# Interface substitutions in an antibody Fv designed against small nuclear ribonucleoprotein G

Target, eukaryotic small nuclear ribonucleoprotein G: MSKAHPPELKKFMDKKLSMKLNGGRHVQGILRGFDPFMNLVIDECVEMATSGQQNNIGMVVIRGSSIIMLEALQRV

Starting Fv: VH: EVQLVQSGAEVKKPGSSVKVSCKASGYTSTFSLMHWVRQAPGQGLEWIGEILLLNDITKYNQKFKDRATLTVDKSTSTAYMELSSLRSEDTAVYYCARSDVEITRPAMYVWGQGTLVTVSS VL: DIQMTQSPSSVSASVGDRVTITCKASQSISNNLAWYQQKPGKSPKLLIYKGGNLASGVPSRFSDSGSGTDFTLTISSLQPEDFATYFCQQYARGPLTFGGGTKVEIK

The predicted pose of the binder on its target:
């Protein structure tokens, strides 16, 4: 699942997601909301560093234009 | 520029409920959280919970989960905090405060003036 | 729950003094910490957030340092308007929690 649209995002509500972002960044967190432009509110967001270290970010907005790939880590 | 104006002070009897309002002026982003925080006389700050303006999803401090209800009326830009089964130890100043989920203002950057709730027989 | 332990509980200081307040988290919060100033009868006012970001209108004599679990707020040269109570607050994980506060009083 490389790209999703707003209707498809409803099934991911409250699910833990893994997201690849522009610039090789990789984050995980819980989907709490979205808008029609695929801007996502992600709770308990953690950035997965290349060293293997996990950096806690908290609650953030992920811009839809920055998302390369989105995958649920739980059954949907 | 956002300003938060809260409803006036209230005196309540034990066992009753209180509903405090917090009206936001100025434009509000749906990527915002409204928090409720209380401060008993001479004491520190205690977080009650938050509501996400985008979709009304709430998170509560477990201490208040069974007694607190957070809501938002978007047509009037007013947030509400209702606390039921009041006790004397609920006497406090209750604040609303806003944070943005956006990276630049994730902390409580604007606070209401506070609402004193006194619970006495 | 993440507990925030703030010290000292009070400090007596004179205008011009350097004041340092510490805040310790029971587990790592990265840089998701805020500092607030509260004067008697007033609501808290945000001073600093997310490691070194001064809120609008906050003088440069306020600074913070730290990451992970150990944090400090420094007032480099205390001014008369700085006598207040200061709180740290973590926003890494719910429930959001505050330190117990540090009252800065005139000596």
């Amino acid at each position: 699942m490389s790209k999703a649209h707003p209707p498809e995002l409803k099934k991911f509500m409250d699910k833990k997601l893994s997201m690849k972002l522009n610039g090789g960044r990789h984050v995980q967190g819980i989907l709490r909301g979205f808008d029609p432009f695929m801007n996502l509110v992600i709770d308990e967001c953690v950035e997965m560093a290349t060293s293997g270290q996990q950096n806690n970010i908290g609650m953030v907005v992920i811009r839809g234009s920055s998302i390369i790939m989105l995958e649920a880590l739980q059954r949907v | 520029e956002v300003q938060l104006v809260q409803s006036g002070a209230e005196v309540k009897k034990p066992g009753s409920s209180v509903k405090v309002s917090c009206k936001a002026s100025g434009y509000t982003s749906t990527f915002s959280l409204m928090h409720w925080v209380r401060q008993a006389p001479g004491q520190g700050l205690e977080w009650i919970g938050e509501i996400l303006l985008l979709n009304d999803i709430t998170k509560y401090n477990q201490k208040f989960k069974d007694r607190a209800t957070l809501t938002v009326d978007k047509s009037t830009s007013t947030a509400y905090m209702e606390l039921s089964s009041l006790r004397s130890e609920d006497t406090a100043v209750y604040y609303c405060a806003r944070s943005d989920v956006e990276i630049t203002r994730p902390a409580m950057y604007v606070w209401g003036q506070g609402t004193l709730v006194t619970v006495s027989s | 729950d993440i507990q925030m332990t703030q010290s000292p509980s009070s400090v007596s200081a004179s205008v011009g003094d350097r004041v340092t307040i510490t805040c310790k988290a029971s587990q790592s919060i990265s840089n998701n910490l805020a500092w607030y100033q509260q004067k008697p009868g007033k609501s808290p006012k945000l001073l600093i957030y997310k490691g070194g970001n001064l809120a609008s209108g906050v003088p440069s004599r306020f600074s913070d340092s730290g990451s992970g679990t150990d944090f400090t707020l420094t007032i480099s040269s205390l001014q008369p308007e700085d006598f207040a109570t200061y709180f740290c607050q973590q926003y890494a994980r719910g429930p959001l929690t505050f330190g117990g506060g540090t009252k800065v009083e005139i000596k």

The site lies mostly on β-strands of the target, where Val41, Val60, Val61 and the loop residue Met59 offer a hydrophobic surface, accompanied by the charged Arg32 and Asp43. Fv residues carry the prefix H: (heavy chain) or L: (light chain), and target residues have none. Numbering is sequential along each chain and follows no antibody scheme.

All structures and binding outcomes here are predicted, and none is measured. Each mutant is compared with its parent, the best design up to that point.

## CDR-H2 at Val41

Consider valine in place of H:Leu52. Relative to the parent, here the starting Fv, predicted affinity is lowered. The leucine rests against Val41, whereas the mutant cannot be placed on the target with confidence. Valine may be too short to span the gap, although no reliable structure supports this reading. Leucine is retained.

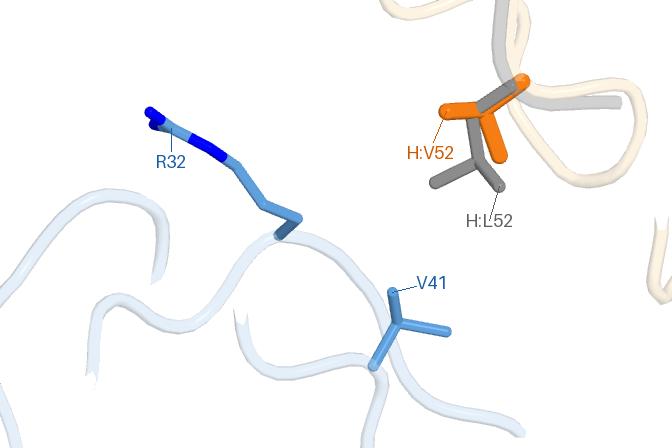
Valine (orange) in place of H:Leu52 (gray), with target Arg32 and Val41 (blue) and the mutant overlaid on the parent's pose. The close-ups each come from a single predicted structure, whose polar contacts are dashed; only those that persist from model to model count as bonds in the text.

## CDR-H3 at Met59 and Asp43

For the mutant with glycine in place of H:Arg105, predicted binding improves greatly. The arginine has no stable partner, and the glycine only grazes Met59. The gains appear nearby, where H:Glu102 now meets Val61 and H:Pro106 meets Met59. Removing a bulky side chain and freeing the backbone probably lets the loop settle onto the hydrophobic surface. This mutant becomes the parent.

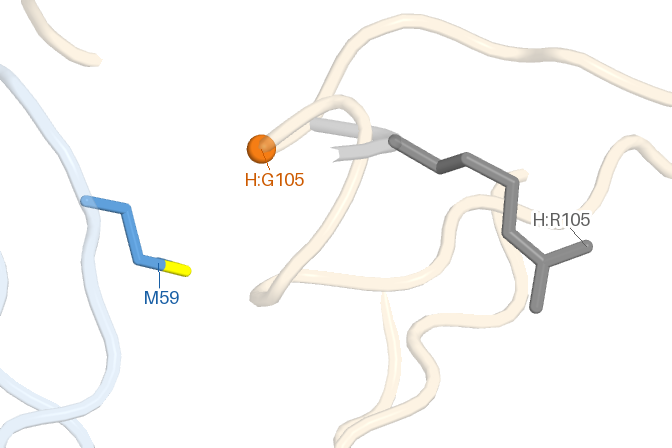
Glycine in place of H:Arg105 beside Met59, with the parent overlaid on the mutant's pose.

Predicted affinity for the mutant with arginine in place of H:Pro106 goes up. Arginine keeps the proline's contact with Met59 and adds a salt bridge to Asp43, while H:Lys59 gives up its own bridge to Asp43 and H:Leu33 loses touch with Met59. A long aliphatic stem with a positive tip seems well suited to a methionine lying near an acid. The substitution is carried forward.

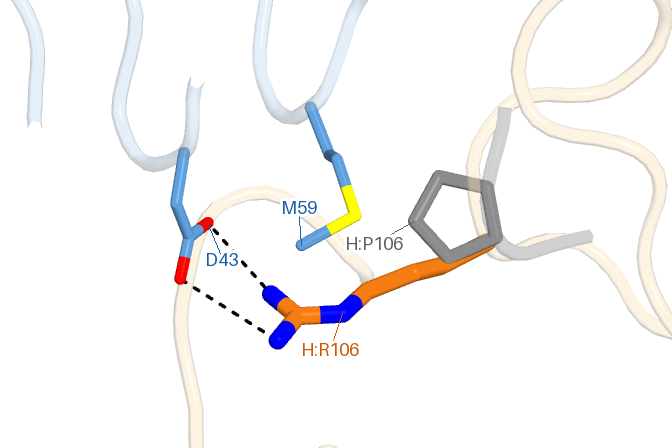
Arginine in place of H:Pro106, with Asp43 and Met59.

The complex formed with histidine in place of H:Arg106 is expected to be much looser than the parent's. Histidine still lies against Met59 but forms no salt bridge. Asp43 pairs with H:Lys59 again, and H:Phe31 loses its contact with Asn39. Being shorter and mostly neutral, histidine presumably cannot match the arginine's reach and charge, and arginine stays.

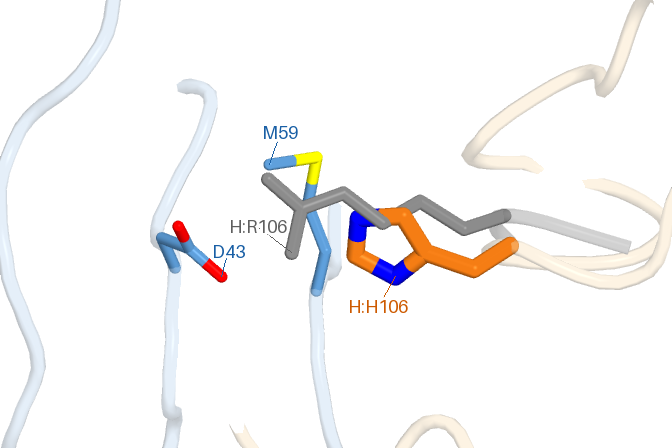
Histidine in place of H:Arg106, with Asp43 and Met59.

## CDR-H2 and CDR-H3 along the strands

With aspartate in place of H:Glu50, in CDR-H2, the modelled interaction is essentially unaffected. The glutamate only brushes Met59, whereas the aspartate forms a salt bridge with Arg32. That arginine also gains packing from H:Leu52 and a backbone hydrogen bond with H:Ile57, and is no longer close to the like charge of H:Lys59. The contacts look favorable and do not explain the neutral result. The parent is kept.

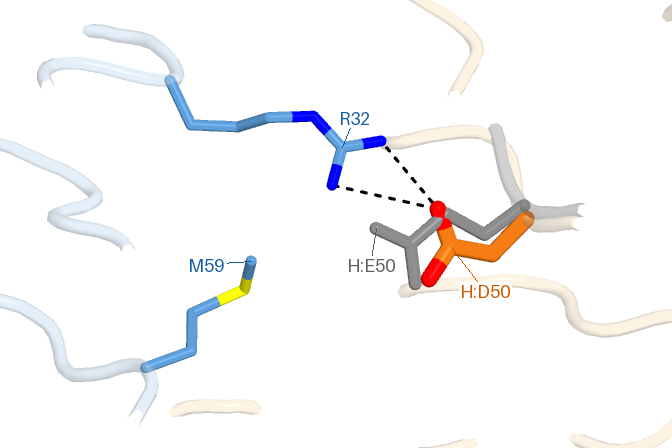
Aspartate in place of H:Glu50, with Arg32 and Met59.

Consider tryptophan in place of H:Val101, in CDR-H3. Computed affinity is sharply lowered relative to the parent. The valine sits against Met59, Val60 and Val61, while the mutant has no dependable binding geometry. The indole ring is probably too large for a space that accommodates a compact aliphatic group, and the substitution is dropped.

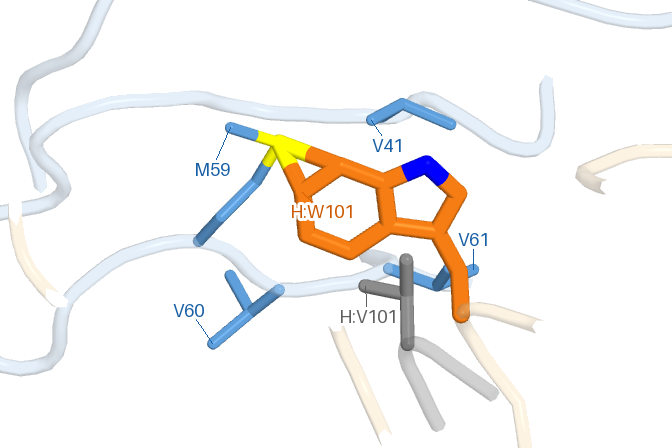
Tryptophan in place of H:Val101, with Val41, Met59, Val60 and Val61.

For the mutant with arginine in place of H:Leu52, binding is predicted to deteriorate severely. The leucine's contact with Val41 gives way to an uncertain placement of the Fv. A likely cause is the cost of putting a charge against a nonpolar side chain, perhaps compounded by the nearby Arg32. Leucine again stays.

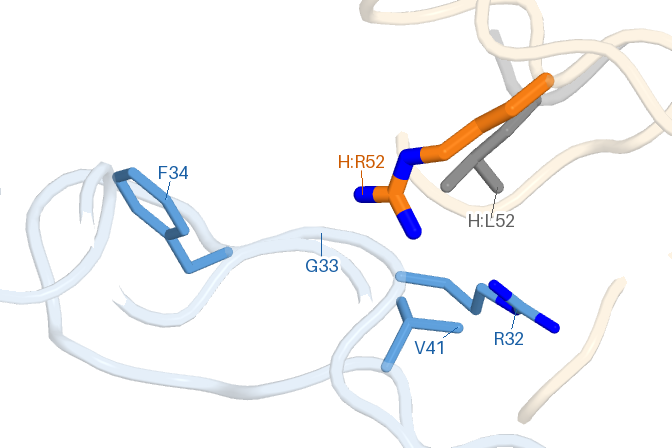
Arginine in place of H:Leu52, with Arg32, Gly33, Phe34 and Val41.

## The target segment from Asn56 to Arg63

Predicted affinity for the mutant with glutamine in place of L:Asn32, in CDR-L1, stays about the same. Asparagine hydrogen-bonds to the backbone of Asn56, and the longer glutamine instead lies along Ile57 and Gly58. One modest interaction appears to compensate for the other, and the parent is unchanged.

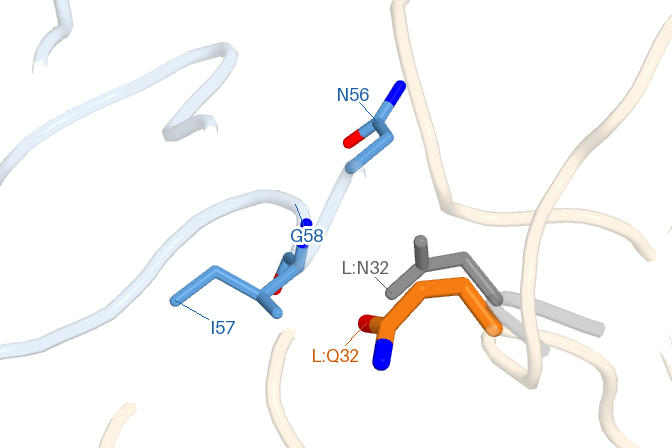
Glutamine in place of L:Asn32, with Asn56, Ile57 and Gly58.

The complex bearing isoleucine in place of H:Glu102, in CDR-H3, is predicted to be about as tight as the parent's. Both side chains contact Val61, but the salt bridge to Arg63 disappears, as does the contact between H:Phe31 and Asn39. The bridge may contribute little, or a more hydrophobic partner for Val61 may offset its loss. Glutamate is retained.

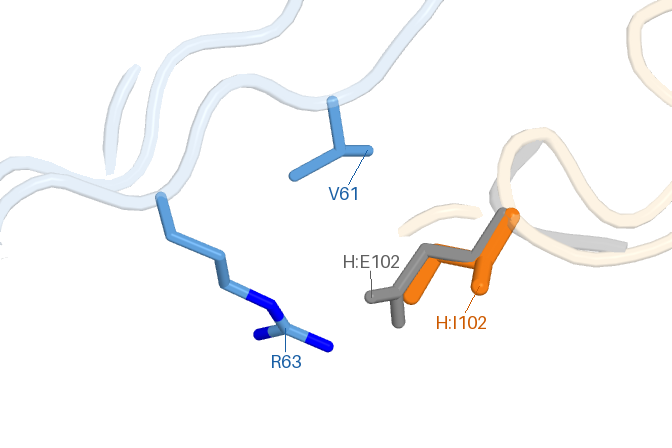
Isoleucine in place of H:Glu102, with Val61 and Arg63.

## CDR-H1 and CDR-H2 from Gly33 to Val41

With asparagine in place of H:Phe31, in CDR-H1, the modelled interaction suffers greatly. The phenyl ring spans Asn39, Val41 and Val61, whereas asparagine reaches only Val61. A small polar amide probably cannot cover the valines as the ring does. The mutant is set aside.

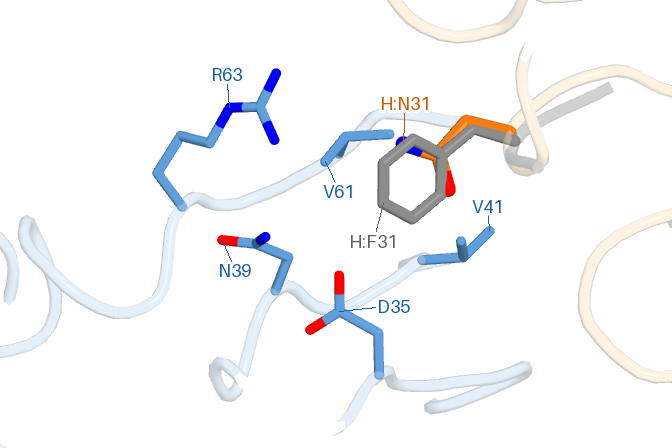
Asparagine in place of H:Phe31, with Asp35, Asn39, Val41, Val61 and Arg63.

Consider aspartate in place of H:Leu54, in CDR-H2. Relative to the parent, expected affinity is lowered. Leucine covers Gly33 and Phe34, but aspartate finds no lasting contact, and H:Leu52 also comes away from Val41. New contacts from H:Phe31 to Phe34 and Asp35, and from H:Ile57 to Met13, do not make up the difference. This part of the strand seems to prefer a nonpolar partner, and leucine is kept.

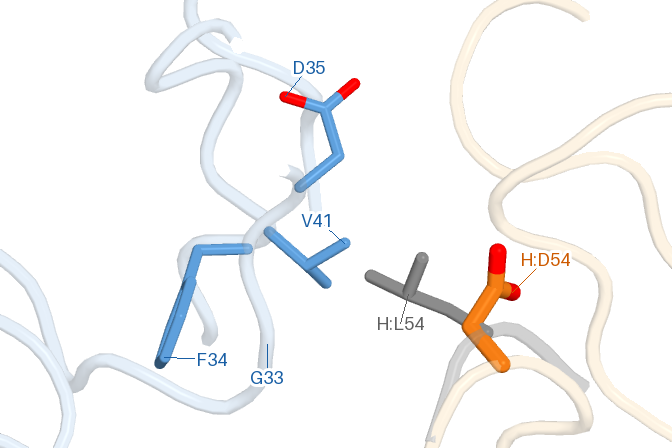
Aspartate in place of H:Leu54, with Gly33, Phe34, Asp35 and Val41.

## CDR-L3 and the heavy-chain loops

For the mutant with asparagine in place of L:Tyr91, in CDR-L3, predicted binding persists almost unchanged. Neither residue engages the target consistently, which probably explains the tolerance. A contact between H:Lys59 and Arg32 is lost at no evident cost. The substitution is not adopted.

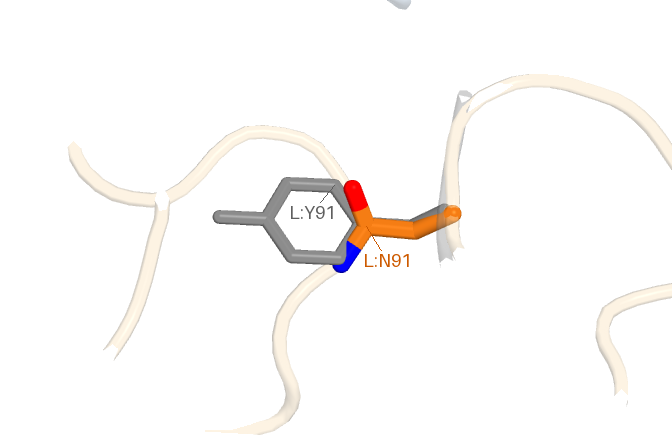
Asparagine in place of L:Tyr91, with no target residue near enough to be drawn.

Predicted affinity for the mutant with both lysine in place of H:Ile57 and isoleucine in place of H:Val101 goes up. In CDR-H2, the original isoleucine only skims Met13 and Arg32, whereas the lysine settles against Met13. In CDR-H3, the new isoleucine meets Met59, Val60 and Val61 as valine does, and its extra carbon may fill the space better without the bulk of tryptophan. Neither substitution is examined alone, so the gain cannot be assigned to either. Both pass into the new parent.

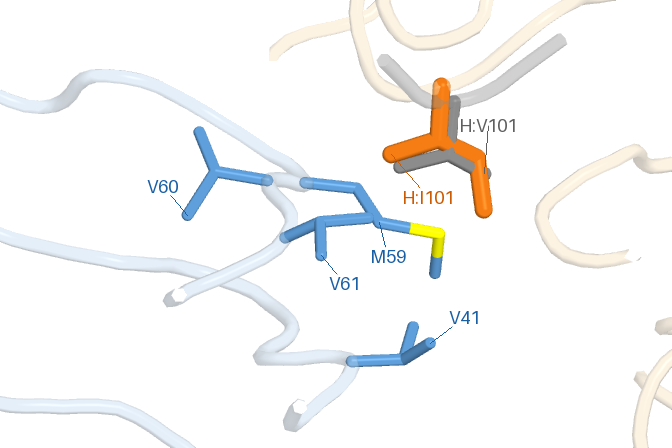
Isoleucine in place of H:Val101, with Val41, Met59, Val60 and Val61.

On this background, the complex with valine in place of H:Leu52 is expected to be much looser than the parent's. Valine holds no stable contact with the target, and although H:Ile101 now reaches Val41, this does not compensate. Together with the earlier mutants at this position, the result suggests that both the length and the nonpolar character of leucine matter. It remains in place.

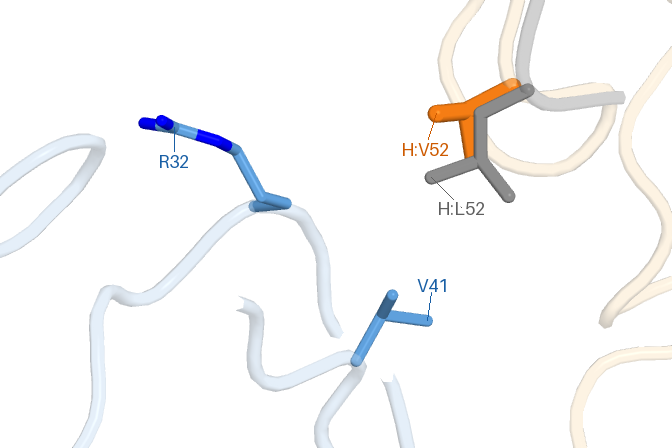
Valine in place of H:Leu52, with Arg32 and Val41.

With asparagine in place of L:Arg93, in CDR-L3, the computed interaction is largely unaffected. Either residue lies against Glu44. Elsewhere, Asp43 switches its salt bridge from H:Arg106 to H:Lys59 without apparent penalty, so that bridge alone may not account for the advantage of H:Arg106 over proline and histidine. The parent is kept.

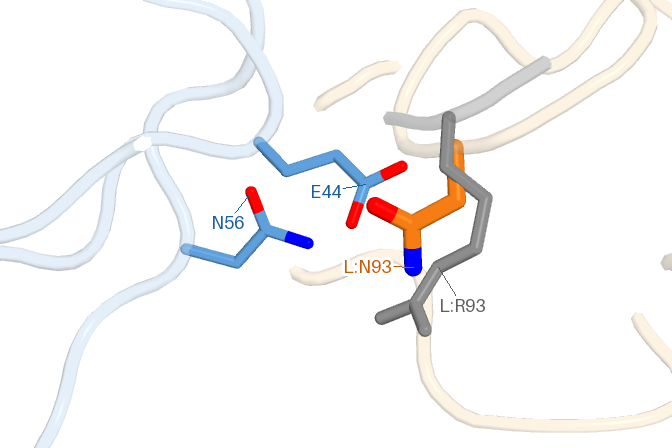
Asparagine in place of L:Arg93, with Glu44 and Asn56.

Consider proline in place of H:Glu102, in CDR-H3. Predicted affinity is neither appreciably raised nor lowered. Like isoleucine, proline preserves the contact with Val61 and forfeits the salt bridge to Arg63, which strengthens the inference that this bridge is dispensable. Glutamate stays.

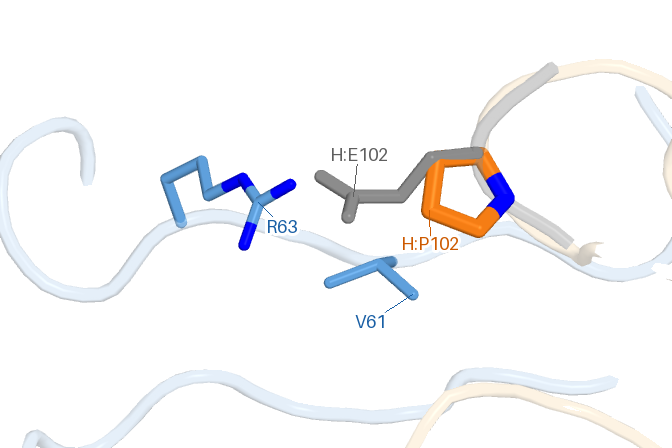
Proline in place of H:Glu102, with Val61 and Arg63.

## The interface as a whole

The best design of the series carries glycine in place of H:Arg105, arginine in place of H:Pro106, lysine in place of H:Ile57 and isoleucine in place of H:Val101. It is predicted to bind far better than the starting Fv, and its interface is modelled with confidence.

Final Fv: VH: EVQLVQSGAEVKKPGSSVKVSCKASGYTSTFSLMHWVRQAPGQGLEWIGEILLLNDKTKYNQKFKDRATLTVDKSTSTAYMELSSLRSEDTAVYYCARSDIEITGRAMYVWGQGTLVTVSS VL: DIQMTQSPSSVSASVGDRVTITCKASQSISNNLAWYQQKPGKSPKLLIYKGGNLASGVPSRFSDSGSGTDFTLTISSLQPEDFATYFCQQYARGPLTFGGGTKVEIK

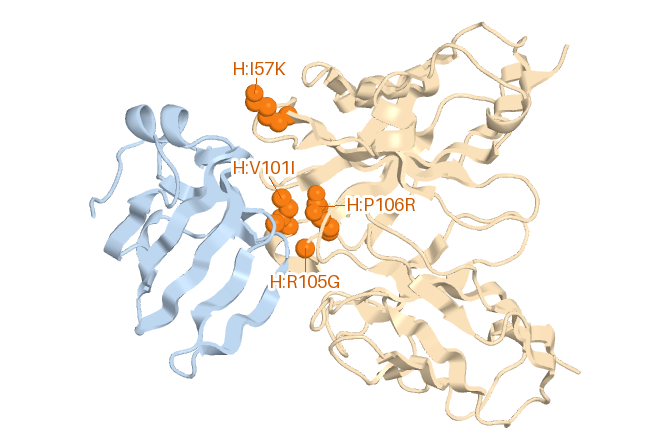
The final complex, with the target in pale blue, the Fv in pale orange and side chains that differ from the start as orange spheres.

The predictions favor an interface carried by heavy-chain hydrophobic residues of suitable size: the ring of H:Phe31 over Val41 and Val61, H:Leu52 reaching Val41, H:Leu54 on Gly33 and Phe34, and a branched aliphatic residue such as H:Ile101 against Met59 to Val61. In CDR-H3 they also favor the small, flexible H:Gly105 followed by the long, positive H:Arg106, which serves both Met59 and Asp43. H:Lys57 at Met13 is supported only in combination with H:Ile101.

H:Glu50, H:Glu102, L:Asn32, L:Tyr91 and L:Arg93 tolerate the substitutions examined, and a salt bridge gained or lost is by itself a poor guide to predicted affinity. The changes to avoid, on this computed evidence, are polar or charged replacements for H:Phe31, H:Leu52 and H:Leu54, a shorter side chain for H:Leu52, a large aromatic for H:Ile101, and histidine for H:Arg106.